Fitting a helical minibinder to a charged face of a GntR regulator

The site on this GntR family transcriptional regulator is mostly helical and crowded with charge. Glutamates and aspartates lie among arginines, histidines and a lysine, with some nonpolar side chains in between. A binder has to cover this surface while compensating the polar groups it takes away from water. All structures and binding effects described here are computed, and none is measured.

Target sequence: MKAPRLLLRVHVKEVILERILSGEYEPGERLVETRLAREFETSQVPVREALRDLESLRLVESEPFRGARVRKVSRQELVEIYPIRSAIEEVAVRQATIELDGHVRELELHLVAMEKAAGEGDRHEQVRSDVAFHQTIVDASGNAILGEVWRSLRIEGRTMITTLRTGIKLEEIAAIHEPILRAIRVKDPDAAAAAMRRHFDALGSLLEERDI

Starting binder, 93 residues: SKDIEILEEWLKQLKKLLKQVEEARERGERVNKKEVRRQVYSILPEAQELQREMRRRGRKRPSEEIRDLEDEVFEEMKKIIEAMEEVKDEKNQ

Folding the sequences together gives this model.
Amino acid sequence: MKAPRLLLRVHVKEVILERILSGEYEPGERLVETRLAREFETSQVPVREALRDLESLRLVESEPFRGARVRKVSRQELVEIYPIRSAIEEVAVRQATIELDGHVRELELHLVAMEKAAGEGDRHEQVRSDVAFHQTIVDASGNAILGEVWRSLRIEGRTMITTLRTGIKLEEIAAIHEPILRAIRVKDPDAAAAAMRRHFDALGSLLEERDI
Amino acid sequence: SKDIEILEEWLKQLKKLLKQVEEARERGERVNKKEVRRQVYSILPEAQELQREMRRRGRKRPSEEIRDLEDEVFEEMKKIIEAMEEVKDEKNQ
């Protein structure tokens, strides 16, 4: 008996994701539903659903009647997001520092997960834990509008593409999170906002080193 | 409350998982690390969603009892991740 459609959807998504992250699927490559369905020995429905999930992460673009295409991400798009994130997340971290009131166990978990993933070379887990760190801060701010805006940026997919394309060392990315956690732990909202700004300045510098 | 009951159930599951990992370490037994991570990460997104739901309902930060219990859940997850470093993986021989 074939697996339930939900489990198959998740499996198909994970396999396609790994192929994108490994470079087996190149930017601009077309992903044809009928070919994938045959490969996975399934109908087109779970394949289409998996591709829709990847589109919500901004890793593929849907095409009518033909499946999807692996997104090409311009250098301009890679650079543009950091000033926007900095502005949003500086606002978020000030309020989150107040609201968390020293309860930083979730942030500590994400930082440890991020450091372990970086040491193991596990890009997917490193990106997941990085995004989770920032998501925790955004959610803790209690600002629902800010949260909606932040989620619309589709940070996870963008971060995956950035680390794939630029070759920035995962350890360098993990290391720039600690100052933010320290400021939140000591309940200093001004220091937390400044640390968040410096975090994105550091990311921008790492990216510029790769442009030449 | 329902929130406390959910958190207590997750904590119970995580404590059981940590105990299994620690017992395997003490006996020199191997652990399927991929499966342990899967179990932790099946709870983590649900815990994060519960926090978002509580904020939507309350407009105020959760009670200290809930916040302390959340801290315990996340601390237990962290302990599991750290404990796996001292155990051999089944897939690596």
């Amino acid at each position: 008996m074939k697996a339930p459609r939900l489990l198959l959807r998740v499996h198909v998504k994970e396999v396609i994701l790994e192929r994108i992250l490994s470079g087996e699927y190149e930017p601009g490559e077309r992903l044809v539903e009928t070919r994938l369905a045959r490969e996975f020995e399934t109908s087109q429905v779970p394949v289409r659903e998996a591709l829709r999930d990847l589109e919500s992460l901004r890793l593929v673009e849907s095409e009518p009647f033909r499946g999807a295409r692996v997104r090409k991400v311009s250098r301009q798009e890679l650079v543009e997001i950091y000033p926007i994130r900095s502005a949003i997340e500086e606002v978020a971290v000030r309020q989150a520092t107040i609201e968390l009131d020293g309860h930083v166990r979730e942030l500590e978990l994400h930082l440890v997960a991020m450091e372990k993933a970086a040491g193991e070379g596990d890009r997917h887990e490193q990106v997941r834990s990085d995004v989770a760190f920032h998501q925790t801060i955004v959610d803790a701010s209690g600002n629902a509008i800010l949260g909606e805006v932040w989620r619309s940026l589709r940070i996870e997919g963008r971060t995956m593409i950035t680390t794939l394309r630029t070759g920035i060392k995962l350890e360098e990315i993990a290391a720039i999170h600690e100052p933010i956690l320290r400021a939140i732990r000591v309940k200093d909202p001004d220091a937390a906002a400044a640390a968040m700004r410096r975090h994105f300045d550091a990311l921008g510098s790492l990216l510029e080193e790769r442009d030449i | 409350s329902k929130d406390i009951e959910i958190l207590e159930e997750w904590l119970k599951q995580l404590k059981k998982l940590l105990k299994q990992v620690e017992e395997a370490r003490e006996r020199g037994e191997r652990v399927n690390k991929k499966e342990v991570r899967r179990q932790v990460y099946s709870i983590l997104p649900e815990a994060q969603e519960l926090q978002r739901e509580m904020r939507r309902r309350g407009r105020k930060r959760p009670s200290e009892e809930i916040r302390d219990l959340e801290d315990e859940v996340f601390e237990e997850m962290k302990k599991i991740i750290e404990a796996m470093e001292e155990v051999k993986d089944e897939k690596n021989q």

The binder uses its second and third helices and the loop between them. Helix 2 meets the target's E106, H110 and residues from E120 to A140, while the loop and helix 3 follow the target from E99 to K116. Every change is made in the binder, on the best design so far.

L44M, in helix 2, leaves a weaker predicted binder. Leucine rests against the target's H110, and methionine reaches L109 as well. The added contact does not explain the loss, though a more flexible side chain may cost more to hold still.

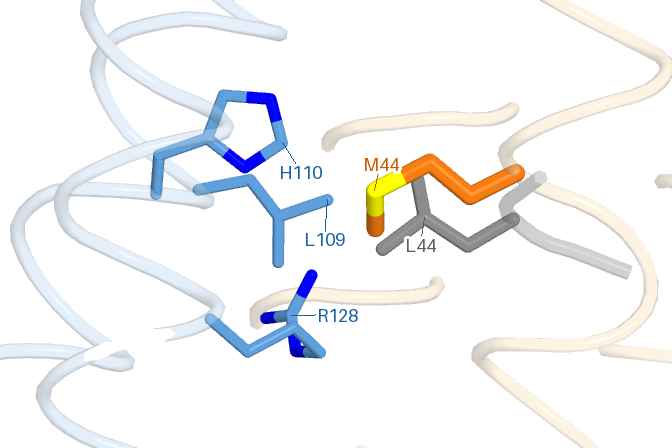
L44M beside target L109, H110 and R128, with the old side chain gray, the new one orange and target residues blue. Dashes in these pictures mark polar contacts in a single prediction; a bond that most other predictions lack is treated as absent in the text.

For E85R, in helix 3, the prediction is sharply reduced binding. Glutamate forms a salt bridge with the target's K116, whereas the arginine variant cannot be placed reliably on the target. Repulsion between two positive groups is a likely cause.

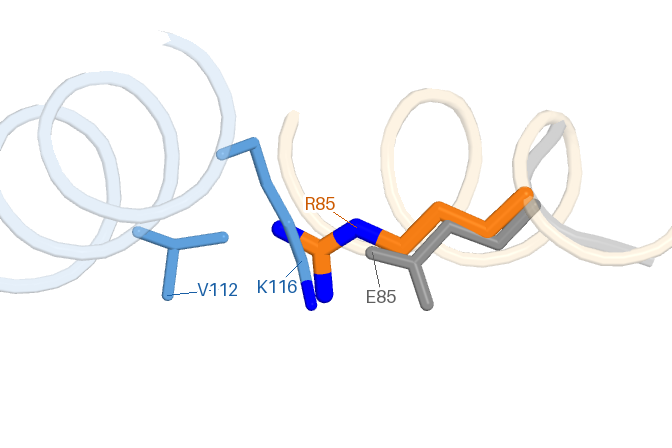
E85R, laid onto the earlier pose, near target V112 and K116.

Against the best design so far, D71Y ranks far lower for predicted binding. This helix 3 aspartate hydrogen bonds to the target's H103 and lies against R105. Tyrosine yields no dependable binding arrangement, perhaps because a bulky neutral ring replaces a small acid beside a positive charge.

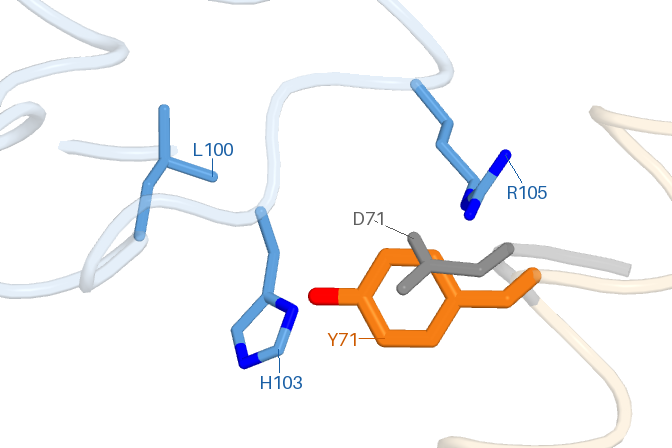
D71Y with target L100, H103 and R105.

Y41Q, E64Q and L69M together leave a much weaker modelled binder. In helix 2, Y41 hydrogen bonds to the target's E125 and lies against R128, which glutamine only grazes. In helix 3, Q64 loses the hydrogen bond to target H103, and position 69 has no lasting contact either way. Either lost bond could matter.

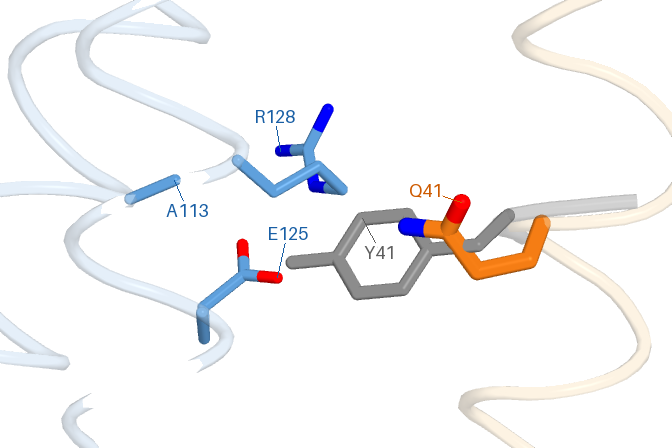
Y41Q with target A113, E125 and R128.

With R37E, R67M and F74D, predicted binding drops steeply, and the model finds no trustworthy complex. R37 had paired with the target's E120, R67 had hydrogen bonded to its backbone at E99 and L100, and F74 had covered R105 and E106. Placing acids beside target glutamates is plausibly harmful, but the changes cannot be separated.

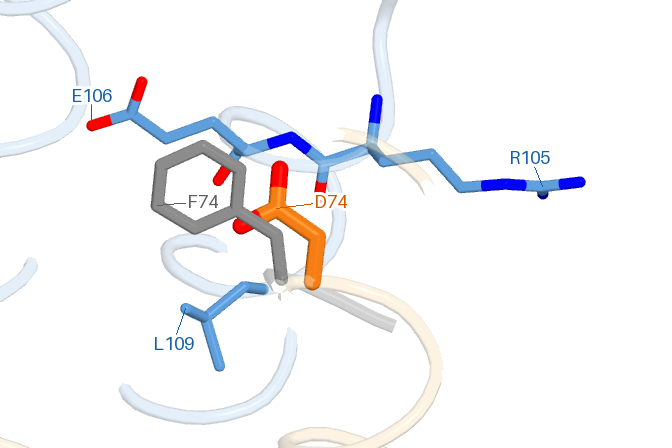
F74D, laid onto the earlier pose, near target R105, E106 and L109.

K78I, in helix 3, ranks higher for predicted binding and is carried forward. Lysine lies across the target's E108, L109 and V112 and makes a salt bridge with E108. Isoleucine gives up that bridge but still sits against E108 and L109. Elsewhere, the binder's L44 gains target L109, while R52, R55 and R67 each lose some contact. An exposed salt bridge is often worth little, and covering L109 with a nonpolar group may be worth more.

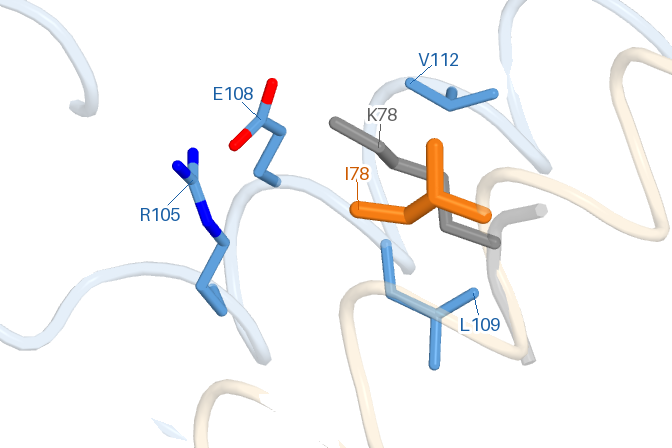
K78I with target R105, E108, L109 and V112.

E5R, I78R and E85S leave a far weaker binder in the prediction. Position 5, in helix 1, stays off the interface. R78 shifts from the target's E108 toward V112, keeping L109, and S85 touches target K116 without a salt bridge. Returning a charge to the nonpolar patch is one possible cause.

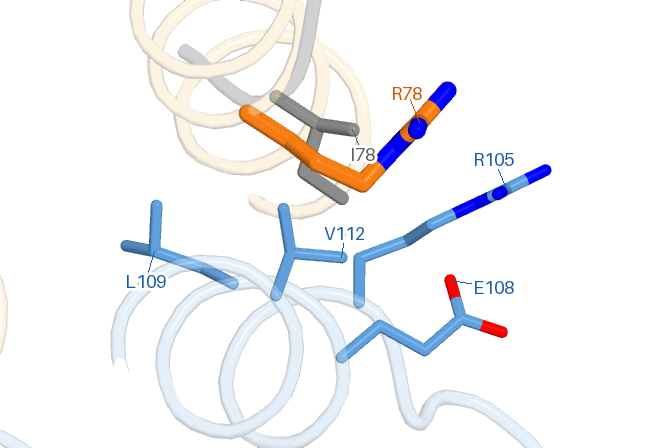
I78R with target R105, E108, L109 and V112.

For E64K, I78L and E85F, the prediction is greatly reduced binding. K64 no longer engages the target's H103, L78 trades target E108 for V112, and F85 lies against K116 and E120 with no charge to offer. Losing the polar pairings at both ends of helix 3 may outweigh the new packing.

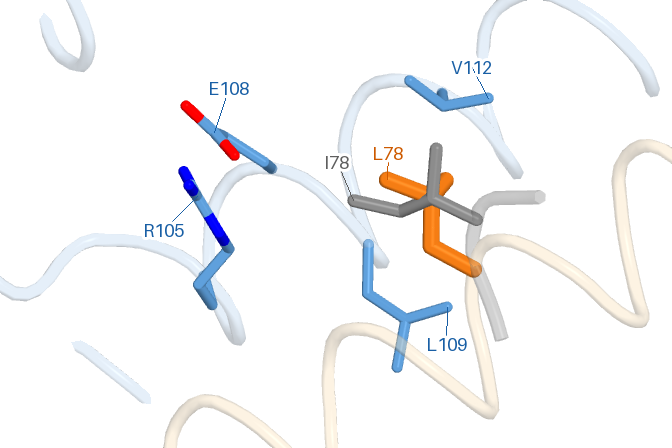
I78L with target R105, E108, L109 and V112.

Y41E, Q48H and E85S rank about level with the best design so far for predicted binding, and are not kept. E41 bridges to the target's R128 but sits near the like charge of E125. In helix 2, H48 preserves glutamine's hydrogen bond to target E106 and adds packing. S85 again loses the bridge to K116, so that bridge appears dispensable, although gains and losses may be cancelling.

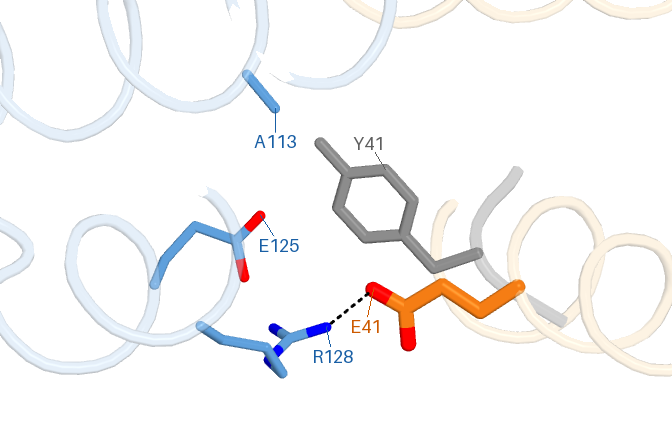
Y41E with target A113, E125 and R128.

Q48N, R67Y and I81W leave a much weaker predicted binder, with no reliable placement. Asparagine may be too short to reach the target's E106, and tyrosine cannot reproduce arginine's hold on the backbone of target E99. Tryptophan may crowd the spot in helix 3 where I81 only brushes the target.

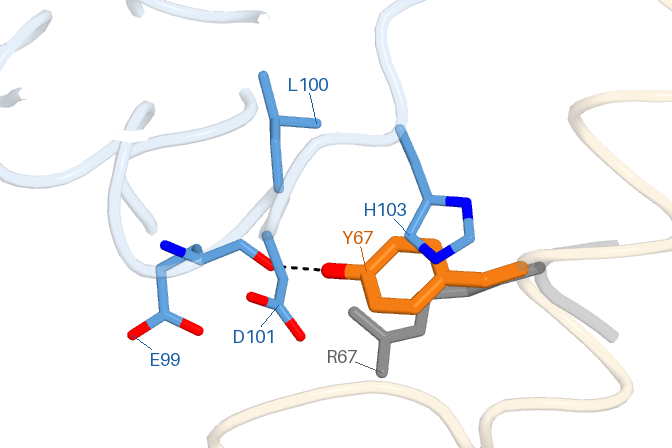
R67Y with target E99, L100, D101 and H103.

With R61I, R67L and D68H, computed binding falls heavily. The loop loses its salt bridge to the target's D101, and L67 still touches H103 but cannot hydrogen bond to the backbone of E99. Position 68 skims target H103 before and after, so the lost arginines are the likelier cause.

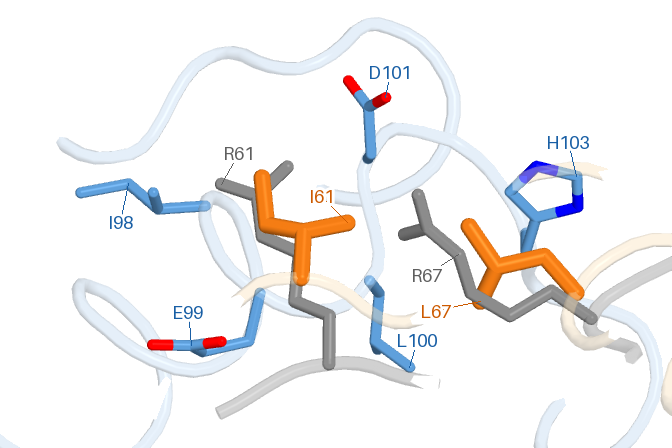
R67L and R61I with target I98, E99, L100, D101 and H103.

Y41E, E75D and I81T rank lower for predicted binding. In helix 3, D75 retains the salt bridge to the target's R105, and T81 settles against K116. This time E41 makes no lasting contact, and the binder's R37 and L44 lose target E120 and H110. Helix 2 appears to loosen.

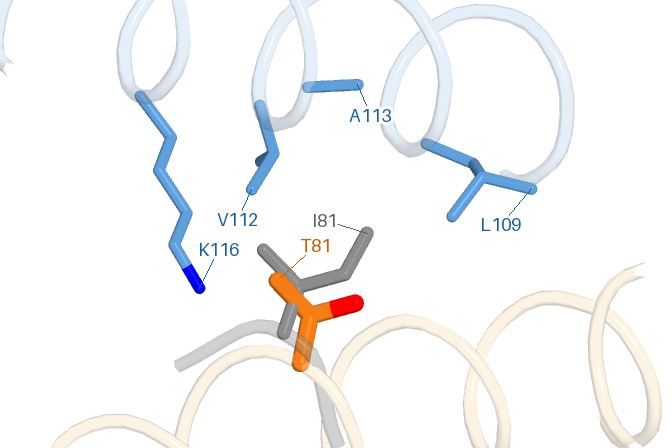
I81T with target L109, V112, A113 and K116.

R55V, R61K and I78L leave a far weaker modelled binder. Position 55, in helix 2, remains marginal, and L78 covers the target's E108, L109 and V112. K61 misses target D101 despite its positive charge, and the binder's E64 loses its bond to H103. Arginine's longer reach may be needed here.

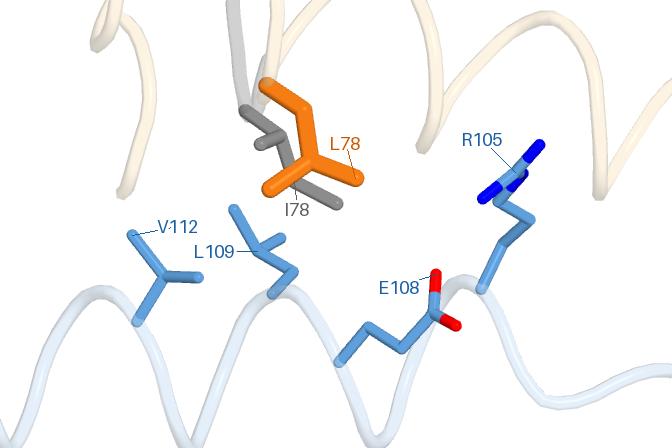
I78L with target R105, E108, L109 and V112.

For R55K, R61E and F74T, the prediction is sharply reduced binding, with no credible complex. Position 55 had little contact to lose. E61 would face the target's D101 with the same charge, and threonine offers much less surface than phenylalanine to target R105 and E106. Either could be responsible.

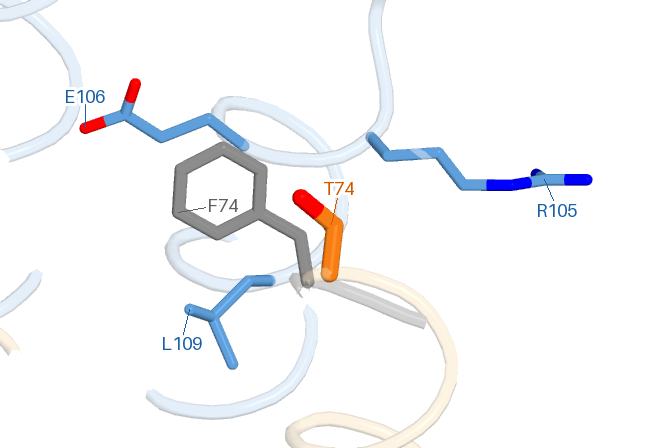
F74T, laid onto the earlier pose, near target R105, E106 and L109.

Y41N, L44W and I81L rank roughly equal to the best design so far for predicted binding, and are set aside. N41 keeps the hydrogen bond to the target's E125 and the contact with R128. W44 leaves target L109, hydrogen bonds to E106 and H110 and reaches A132, while L81 rests on A113 and K116. These added contacts bring no clear gain, and the model does not show why.

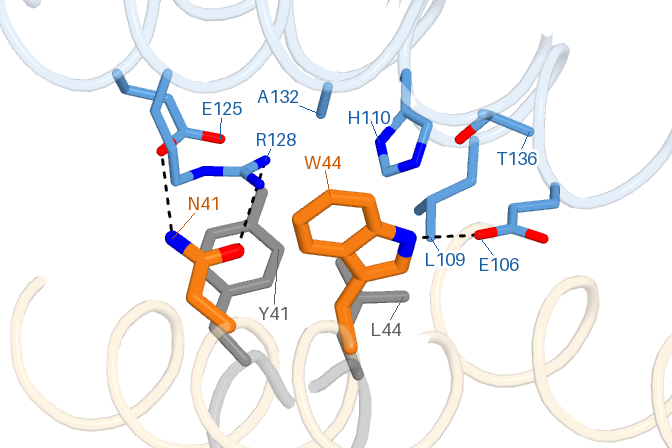
L44W and Y41N with target E106, L109, H110, E125, R128 and A132.

R37F, R55A and I81V leave a much weaker predicted binder. F37 loses the salt bridge to the target's E120, A55 falls out of contact, and V81 touches target K116. The binder's Y41 also stops packing against E125, suggesting that R37 helps hold this end of helix 2.

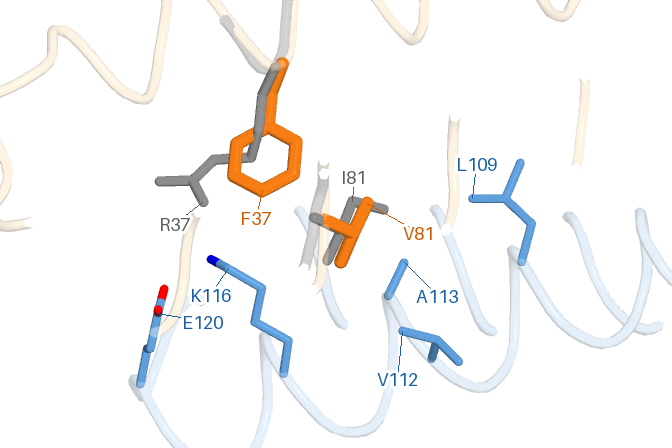
I81V and R37F with target L109, V112, A113, K116 and E120.

With Q48H, Q51R and K60R, predicted binding improves, and all three are carried forward. H48 again adds ring packing to the hydrogen bond with the target's E106, though the binder's L44 loses H110. R51 in helix 2 and R60 in the loop give up faint contacts with target E106 and E99. Histidine is the visible gain, but added positive charge near an acidic surface might also help.

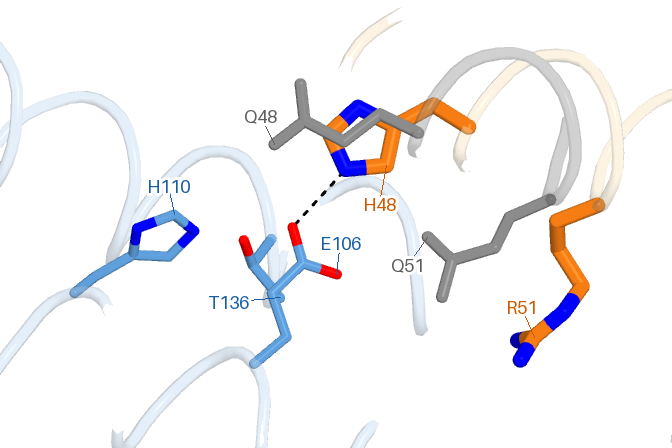
Q48H and Q51R with target E106, H110 and T136.

D68N, M84I and E85S, all in helix 3, rank higher for predicted binding and are kept. N68 still skims the target's H103, and position 84 stays out of contact. Serine gives up the bridge to target K116 but also removes an acid that now lies close to E120. The binder's K33 pairs with E120, R37 with target D122, and I81 settles on A113. Relieved repulsion could explain this, though no variant tests E85S alone.

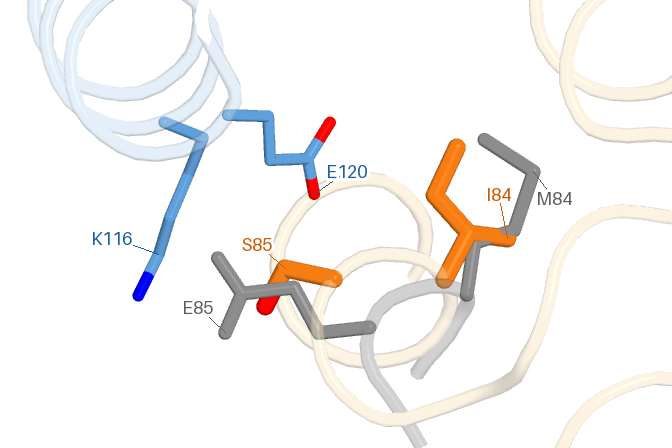
E85S and M84I with target K116 and E120.

This design is the best overall. It carries Q48H, Q51R, K60R, D68N, K78I, M84I and E85S, has a confidently modelled interface, and is predicted to bind far better than the starting design.

Final sequence: SKDIEILEEWLKQLKKLLKQVEEARERGERVNKKEVRRQVYSILPEAHELRREMRRRGRRRPSEEIRNLEDEVFEEMIKIIEAISEVKDEKNQ

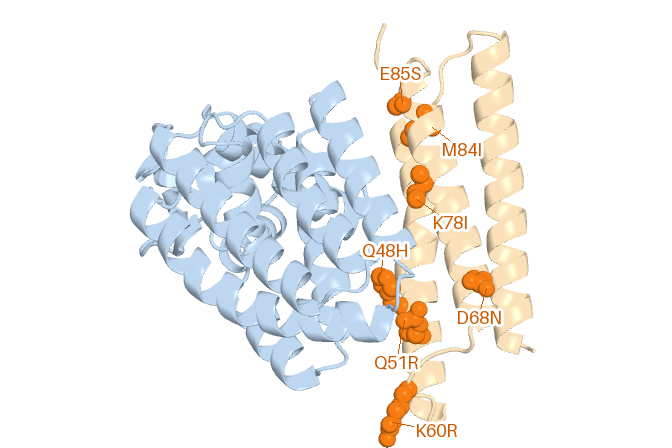
The final complex, with the target pale blue, the binder pale orange and side chains that differ from the start as orange spheres.

The predictions favor a nonpolar centre with well-matched polar groups around it. The binder's F74 covers the target's R105 and E106, while M77, I78 and I81 cover the stretch from L109 to A113. Isoleucine at 78 is the one gain traced to a single change. At one end, the favored designs keep R61 for target D101, R67 for the backbone of E99 and L100, and the acids E64 and D71 for H103. At the other, K33 and R37 meet target E120 and D122, Y41 spans E125 and R128, and a small serine at 85 suffices beside K116. Between these ends, H48 offers target E106 both a hydrogen bond and a ring.

The single changes argue against arginine at 85, tyrosine at 71 and methionine at 44. Less directly, the combined changes argue against replacing R37, R61, E64, R67 or F74. Extra contact alone is a poor guide, and the predictions favor side chains whose size and charge suit all their neighbors on the target.